User: The target is the COX assembly mitochondrial protein from Triparma laevis, possibly just one domain of it: MSSAADRKDTGRDGRLNYSNQAEHALRKELSEIAKTACKENSVALGDCARKEGILVVFKCRKEKDALNSCLNVFTNEKAFEEYKQKRALELSQK

The starting design is an 87-residue minibinder: SFAEAIALLKEAEAIQKMLDNMMDNMQALIEKLIKEEAGKGKGKPLTPEEAMELVKKLPPSAQKIIDDAKDKFLKFLDVFLDIDSDS

Computed backbone of the complex, before any changes:
Amino acid sequence: MSSAADRKDTGRDGRLNYSNQAEHALRKELSEIAKTACKENSVALGDCARKEGILVVFKCRKEKDALNSCLNVFTNEKAFEEYKQKRALELSQK
Amino acid sequence: SFAEAIALLKEAEAIQKMLDNMMDNMQALIEKLIKEEAGKGKGKPLTPEEAMELVKKLPPSAQKIIDDAKDKFLKFLDVFLDIDSDS
Repeated sequence: MSSAADRKDTGRDGRLNYSNQAEHALRKELSEIAKTACKENSVALGDCARKEGILVVFKCRKEKDALNSCLNVFTNEKAFEEYKQKRALELSQK
Repeated sequence: SFAEAIALLKEAEAIQKMLDNMMDNMQALIEKLIKEEAGKGKGKPLTPEEAMELVKKLPPSAQKIIDDAKDKFLKFLDVFLDIDSDS
């Protein structure tokens, strides 16, 4: 039985399944936030690759590192734990 | 579905890993092509500066192979990071 089926059955180990599902949803939310926030870095890397062509590996590593650093700001474990706490508070005030 | 949602759990981390992997794969491809065109058997690793100069001197057919890999890299950026929306 999948985690979705456990959730539909309600109450059985559903708390563990809801926890895994809730974390996945929160990581997905953070990933979408990260991709949006880092769009300029993504475009800059793409522009560099188009400009430098076959030299992309040599000329565009700085842009690649900048994009990875930007994405990591939103998705590192500390950021994820803070986001989980924020979302848990918002849900409890509902 | 639940399975599909789980597969997306680390999408941004997977993107970061793939960016590194694609850059490393292009580097390895370049080193292979340089070795094949220079006719060297066992060569020492090239510095980045040496490799860049040799890439510029590769025949058009070898440069095309590198350019195709660069296009795959650009396609990845478009599909997963939506870079082509304004270019």

Where does it sit?

Model: Binder helices 2, 3 and 4 surround a hydrophobic target patch running from Ile54 to Phe58. Helix 2 continues along target Lys64, Leu67, Asn68 and Leu71, while helix 4 and the tail follow target Arg50 back to Lys39. All structures and outcomes here come from computational prediction, with nothing measured in an assay.

User: The first mutant is K10D+M52E+I83V. Binder Lys10 has no steady contact, Met52 lies against target Leu55, Phe58 and Lys59, and Ile83 against target Ser42 and Val43. What happens?

Model: No real change is predicted, so the starting design remains the template, the best so far on which each mutant is built. Asp10 and Glu52 form salt bridges with target Lys28 and Lys59, and Val83 keeps the old contacts. Losing the target Leu55 contact and a bridge to target Arg50 may offset the gains.

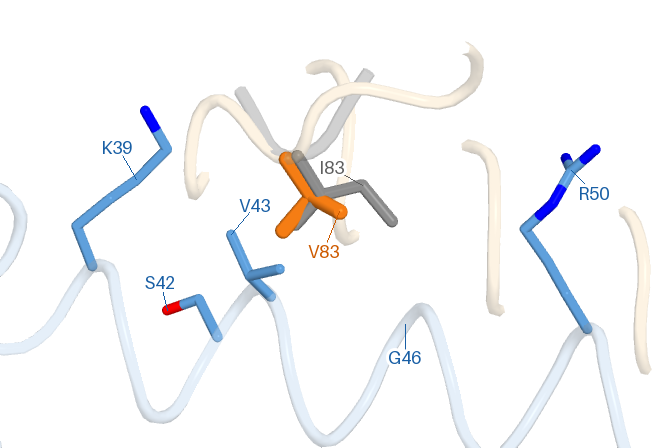
I83V near target Ser42 and Val43, with the old side chain gray, the new one orange and target residues blue. Dashes in these pictures mark polar contacts in a single prediction; the text follows the consensus of the predictions, so the two can differ.

User: What about I6V+P48R? Binder Ile6 has no steady contact, and Pro48, in helix 3, grazes target Phe58.

Model: The pair is predicted to be harmless but no help, and is dropped. Arg48 rests on target Phe58 and hydrogen-bonds to its backbone, to no evident advantage. Val6 makes no lasting contact.

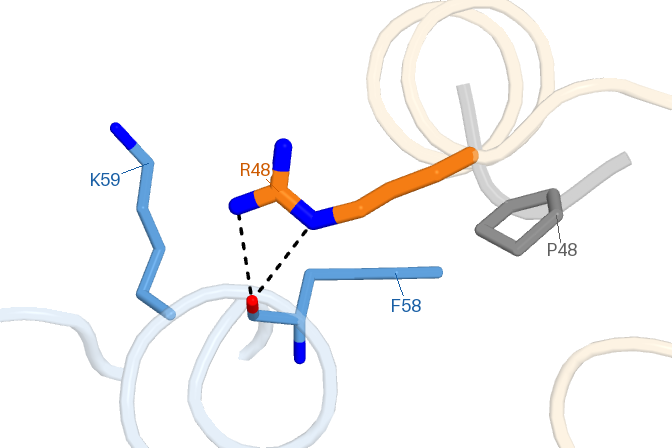
P48R beside target Phe58 and Lys59.

User: And L81F+S87Y? Binder Leu81, in helix 4, touches target Ser42, while terminal Ser87 is free.

Model: The calculation disfavors it. Phe81 reaches target Lys35, Ser42, Leu67 and Leu71, and Tyr87 stays free. Contacts with target Asn68 and Leu55 fade elsewhere, so the ring may shift the binder's seating.

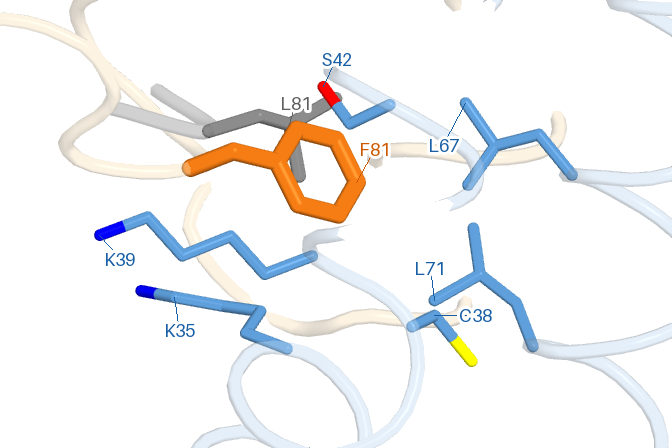
L81F among target Lys35, Ser42, Leu67 and Leu71.

User: In I6F+K10D, neither original binder residue has a steady partner. How does it fare?

Model: It is expected to enhance affinity and becomes the template. Phe6 has no steady contact, Asp10 only brushes target Glu32 and Lys35, and binder Glu11 now meets target Arg27. These contacts explain little, and K10D brings no net gain in the first mutant, so the cause is unclear.

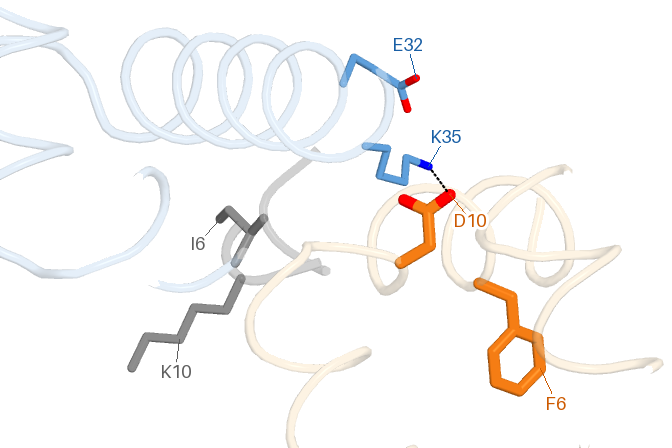
K10D and I6F, with target Glu32 and Lys35 and the old binder laid onto the new pose.

User: Consider A51W+F73H. Binder Ala51, in helix 3, touches target Phe58, and Phe73, in helix 4, covers target Leu45 and Ala49.

Model: This is predicted to be very harmful. Trp51 spreads over target Ile54, Val57 and Phe58, while binder Ile30 and Met52 lose Phe58. His73 leaves its old partners for target Val56. Crowding at 51, lost hydrophobic cover at 73, or both could be responsible.

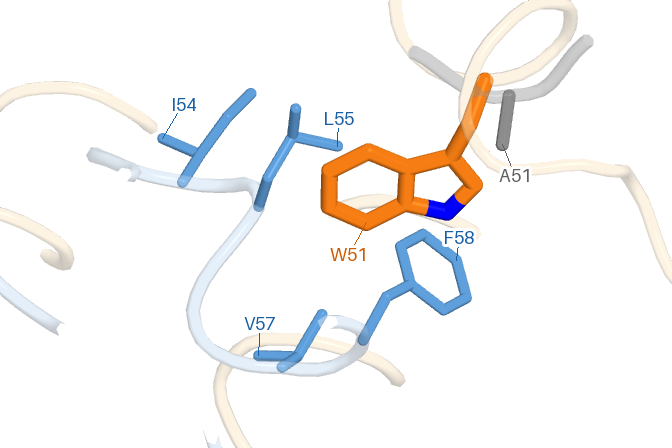
A51W by target Ile54, Val57 and Phe58, with the old binder laid onto the new pose.

User: What of E11T+Q16M+M23F? Binder Glu11 touches target Arg27. In helix 2, Gln16 lies along target Asn68, Leu71 and Asn72, hydrogen-bonding to the Asn68 backbone and Thr75, and Met23 meets target Val57, Cys60 and Lys64.

Model: The calculation favors it, and all three substitutions enter the template. Phe23 keeps the old partners and adds target Val56 and Arg61. Met16 retains the packing without the hydrogen bonds, and Thr11 makes only light contact. Fuller nonpolar coverage is a plausible reason, though no single substitution can be credited.

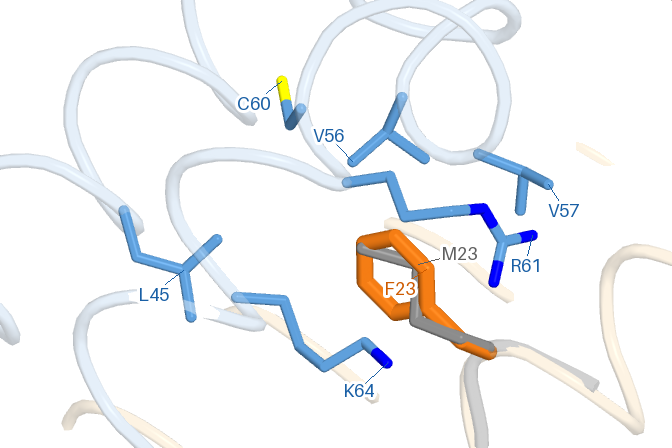
M23F among target Val56, Val57, Cys60, Arg61 and Lys64.

User: Take D20E+I66V+L77E. Binder Asp20 forms a salt bridge with target Lys64 and a hydrogen bond with Asn68. In helix 4, Ile66 touches target Ile54, and Leu77 target Leu45.

Model: Affinity is expected to fall. Glu20 keeps both polar links but approaches the like charge of target Asp65. Val66 still reaches its partner, whereas Glu77 only skims target Leu45. Repulsion and a charge on a greasy surface are both plausible costs.

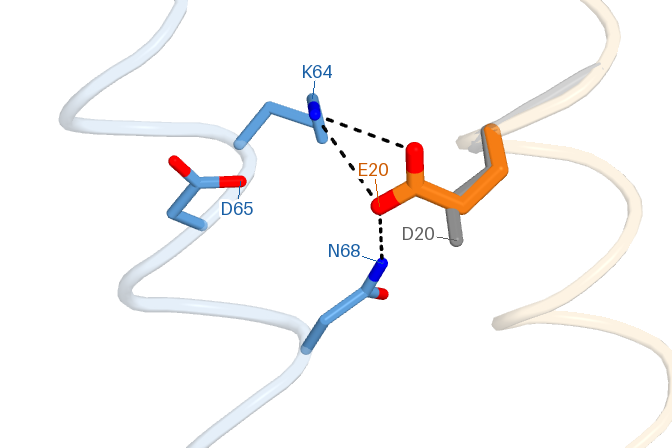
D20E near target Lys64, Asp65 and Asn68.

User: How about A12T+M52E? Binder Ala12, in helix 2, sits against target Ser31 and Thr75, with a backbone hydrogen bond to Ser31. Met52 touches target Leu55, Phe58 and Lys59.

Model: The combination is predicted to be harmful. Thr12 hydrogen-bonds to target Thr75 and reaches Leu71, but the Ser31 bond disappears. Glu52 again bridges to target Lys59. Since the earlier M52E mutant is neutral, suspicion falls on the branched threonine in a close-fitting spot.

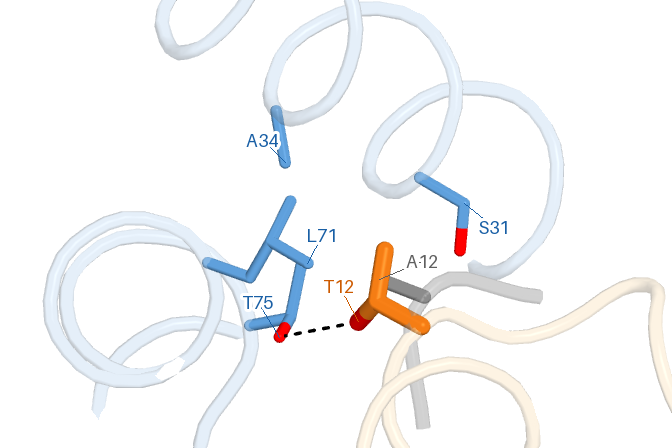
A12T beside target Ser31, Leu71 and Thr75.

User: And E13K+I15Q+K56R? Binder Glu13 has no steady partner, Ile15 brushes target Lys35 and Leu71, and Lys56 rests on target Leu55.

Model: It is disfavored by the calculation. Lys13 stays free, Gln15 loses target Leu71, and Arg56 hardly reaches target Leu55. Binder Ala12 also leaves target Thr75, so several small packing losses may add up.

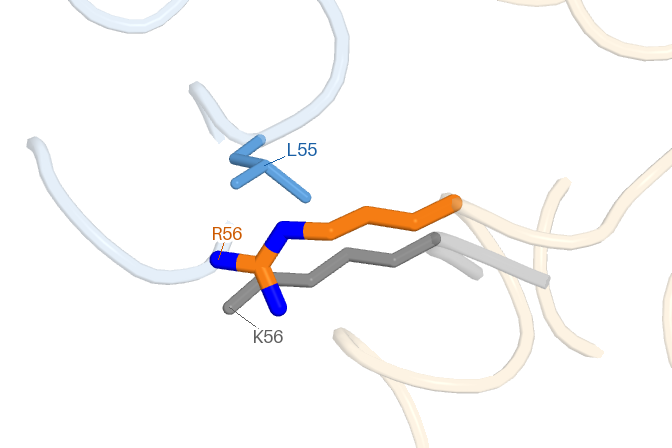
K56R next to target Leu55.

User: What does T11I+D20E+F73D do? Binder Thr11 grazes target His24, Lys28 and Ser31, Asp20 pairs with target Lys64 and Asn68, and Phe73 covers target Leu45 and Ala49.

Model: It is expected to reduce affinity sharply. Ile11 just brushes target Ser31, Glu20 again nears target Asp65, and Asp73 has no steady contact. Both polar replacements of Phe73 accompany large losses, which suggests that this patch needs hydrophobic cover.

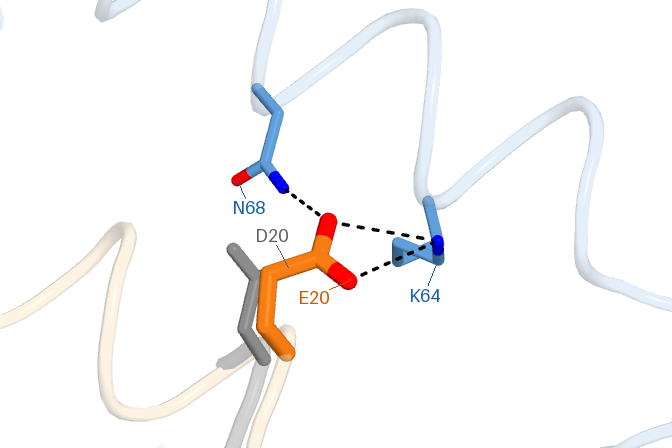
D20E with target Lys64 and Asn68.

User: Now L19F+K70R+L81Y. Binder Leu19 touches target Leu67, Lys70 lies over target Gly53 and Val56, and Leu81 currently meets target Lys35.

Model: The calculation strongly disfavors it. Phe19 and Arg70 keep their partners, with Arg70 adding a hydrogen bond to the target Ala49 backbone. Tyr81 spans target Lys35, Lys39 and Ser42, but binder Asp82 loses its backbone bond to Lys39 and Ile83 its packing. A ring at 81 may again disturb the fit.

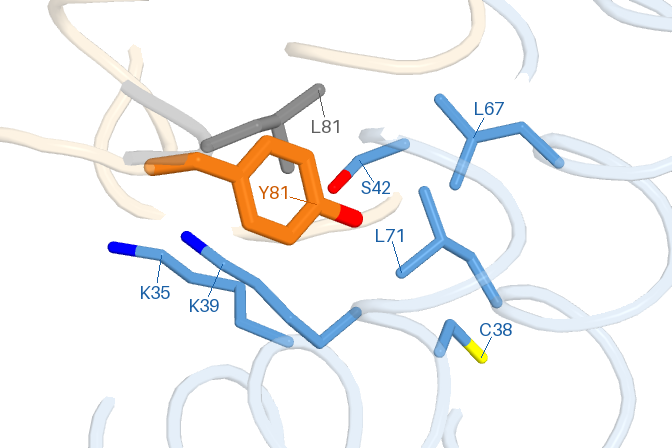
L81Y near target Lys35, Lys39 and Ser42.

User: What about T11S+I15L+M16V? Binder Thr11 and Ile15 make only glancing contacts, while Met16 lies along target Asn68, Leu71 and Asn72.

Model: Lower affinity is expected. Ser11 remains peripheral and Leu15 settles on target Lys35, but Val16 misses target Asn68, and binder Ala12 comes off target Ser31. Valine, shorter and less suited to a helix, may be a poor stand-in for methionine.

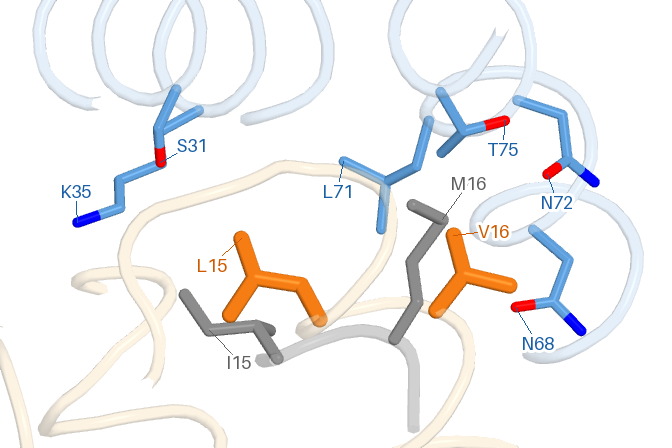
M16V and I15L with target Ser31, Lys35, Asn68 and Leu71.

User: And T11M+I15G+K70V? Binder Thr11 grazes target His24, Lys28 and Ser31, Ile15 brushes target Lys35 and Leu71, and Lys70 covers target Gly53 and Val56.

Model: The prediction is that it does harm. Met11 lies against target His24, Arg27 and Lys28, but Gly15 has no steady contact and Val70 loses target Val56. Glycine may also loosen helix 2.

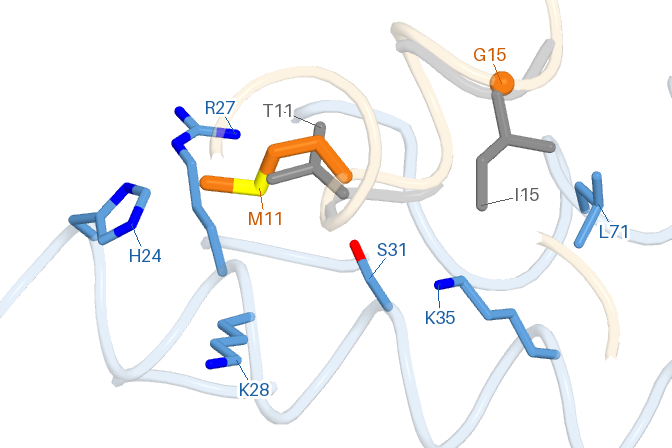
T11M and I15G near target His24, Arg27, Lys28 and Lys35.

User: How does M52E+S85P fare? Binder Met52 touches target Leu55, Phe58 and Lys59, and Ser85, in the tail, grazes target Lys39.

Model: It is predicted to be harmless, without a gain, so the template stands. Glu52 keeps target Phe58 and trades Leu55 for the Lys59 salt bridge, apparently an even exchange. Pro85 merely brushes target Arg50.

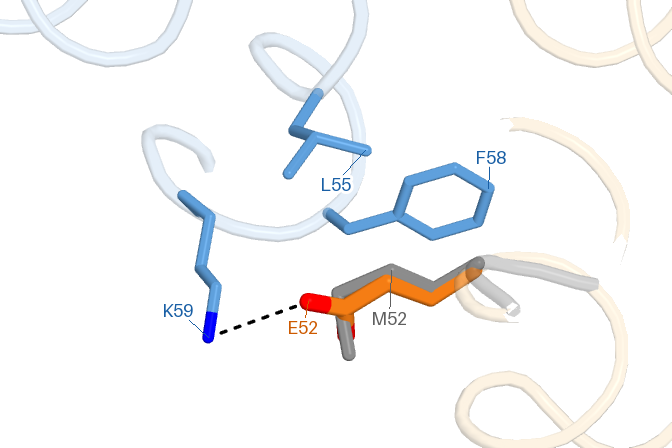
M52E beside target Leu55, Phe58 and Lys59.

User: Consider D10H+I83E. In the template, binder Asp10 rests on target Lys28, and Ile83 on target Ser42 and Val43.

Model: This pair is disfavored by the calculation. His10 only skims target Ser31 and Glu32, and Glu83 has no steady partner. Valine preserves the contacts at 83 where glutamate does not, suggesting a nonpolar anchor, though losing the acid at 10 may also matter.

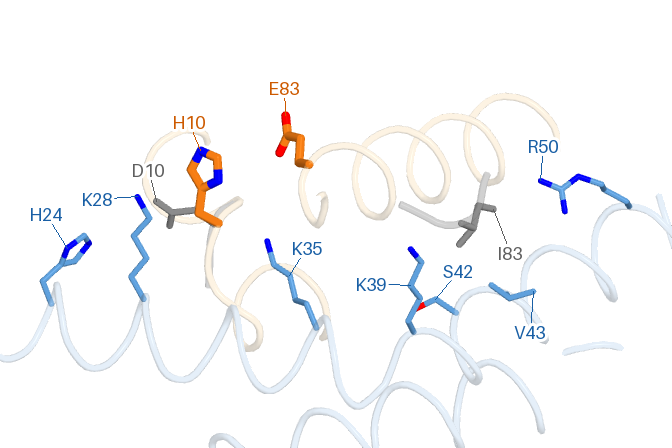
D10H and I83E with target Lys28, Ser42 and Val43.

User: What of M16S+L19H+D84Y? Binder Met16 spans target Asn68, Leu71 and Asn72, Leu19 touches target Leu67, and Asp84 grazes target Arg50.

Model: The mutant is expected to reduce affinity. Ser16 retains only target Leu71, His19 meets target Leu67 and Asn68, and Tyr84 leans on target Arg50. A smaller, more polar face on helix 2 probably covers the two leucines less well.

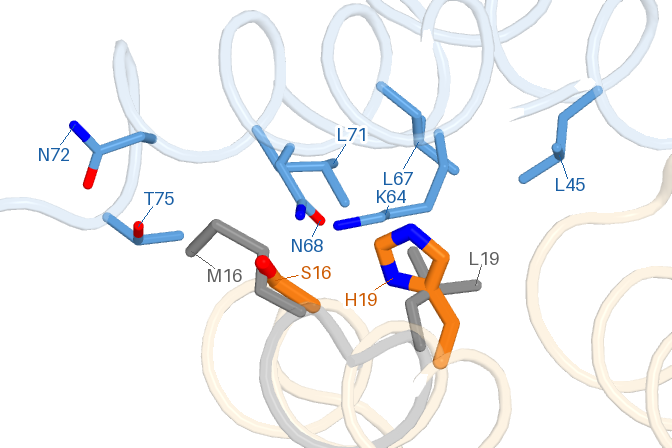
M16S and L19H along target Leu67, Asn68, Leu71 and Asn72.

User: And A51W+L74W+L77E? Binder Ala51 touches target Phe58, Leu74 meets target Gly46, Ala49 and Arg50, and Leu77 touches target Leu45.

Model: A large loss of affinity is predicted. Trp51 stays on target Phe58, but Trp74 finds no steady contact, and Glu77 turns to a salt bridge with target Arg50. Binder Phe73 loses target Leu45 too. The bridge seemingly cannot replace helix 4's hydrophobic packing, although A51W may share the blame.

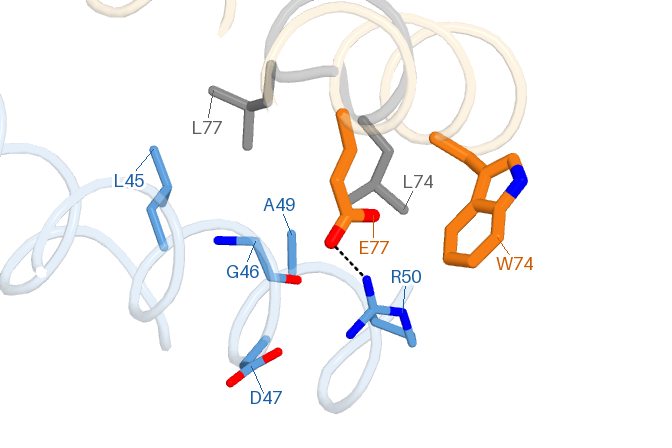
L74W and L77E by target Leu45, Gly46, Ala49 and Arg50.

User: Take M26E+I30V+D67F. Binder Met26 covers target Val56 and Val57, Ile30 touches target Phe58, and Asp67 touches target Ile54.

Model: It is strongly disfavored by the calculation. Val30 and Phe67 keep their partners, but Glu26 holds only target Val57, and helix 3 loses contacts with target Leu55, Phe58 and Lys59. A charge against the hydrophobic patch is a likely cause, though it is not isolated.

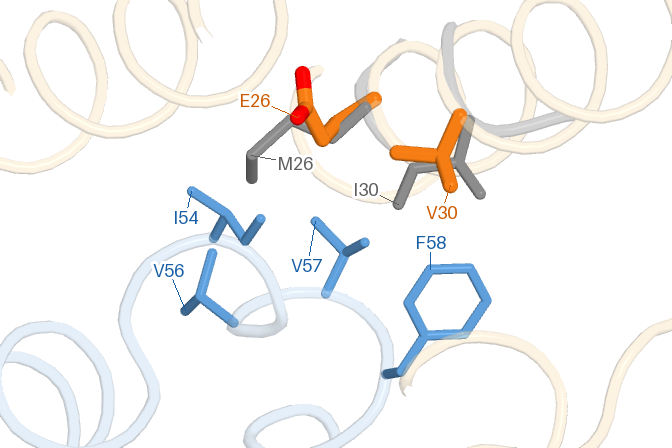
M26E and I30V near target Val56, Val57 and Phe58.

User: What about L19M+Q27Y+F80Q? Binder Leu19 touches target Leu67, Gln27 grazes target Val57, Phe58 and Arg61, and Phe80 makes a backbone hydrogen bond with target Lys35.

Model: The calculation is indifferent, and the template is unchanged. Met19 keeps target Leu67, Tyr27 settles on target Phe58, and Gln80 only brushes target Lys35. Helix 3 loses some contact with target Ile54 and Leu55, perhaps canceling any gain.

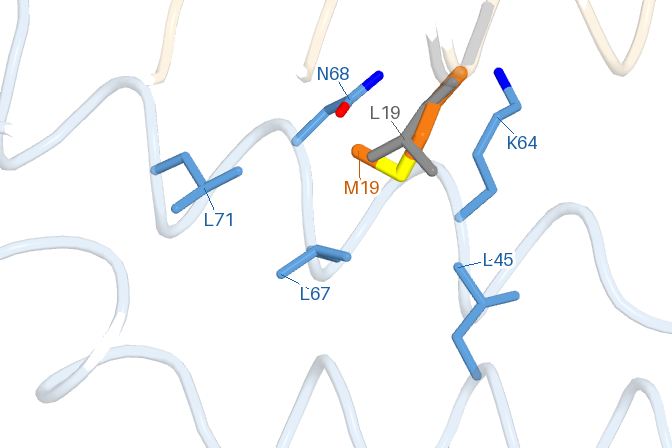
L19M beside target Leu67.

User: Which design is best overall?

Model: The template carrying I6F+K10D+E11T+Q16M+M23F is favored over the start, and its interface is predicted with confidence: SFAEAFALLDTAEAIMKMLDNMFDNMQALIEKLIKEEAGKGKGKPLTPEEAMELVKKLPPSAQKIIDDAKDKFLKFLDVFLDIDSDS

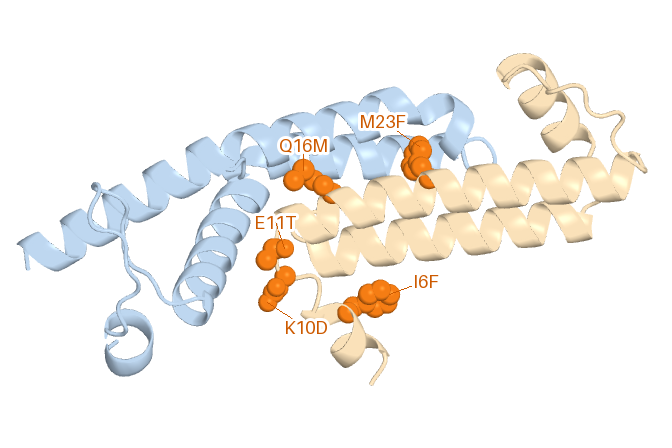
The final complex, with the target pale blue, the binder pale orange and side chains that differ from the start as orange spheres.

User: What does this target want from a binder?

Model: The predictions favor close-fitting hydrophobic cover. Binder Phe23, Met26, Ile30, a small Ala51, Val55 and Ile66 enclose the target patch from Ile54 to Phe58. Binder Phe73, Leu74 and Leu77 cover target Leu45 to Arg50, while Met16 and Leu19 supply long nonpolar side chains for target Leu71 and Leu67.

At the edges, they favor a small binder Ala12 against target Ser31, Asp20 and Asp82 pairing with target Lys64 and Lys39, and an aliphatic residue at binder 83. Binder position 52 tolerates glutamate.

Because substitutions always come in groups, the warnings are inferences: avoid polar or charged side chains at binder 26, 73, 77 and 83, large rings at 51, 74 and 81, shorter residues at 16, and glutamate at 20. New salt bridges or hydrogen bonds that come at the expense of existing packing tend to bring no predicted gain.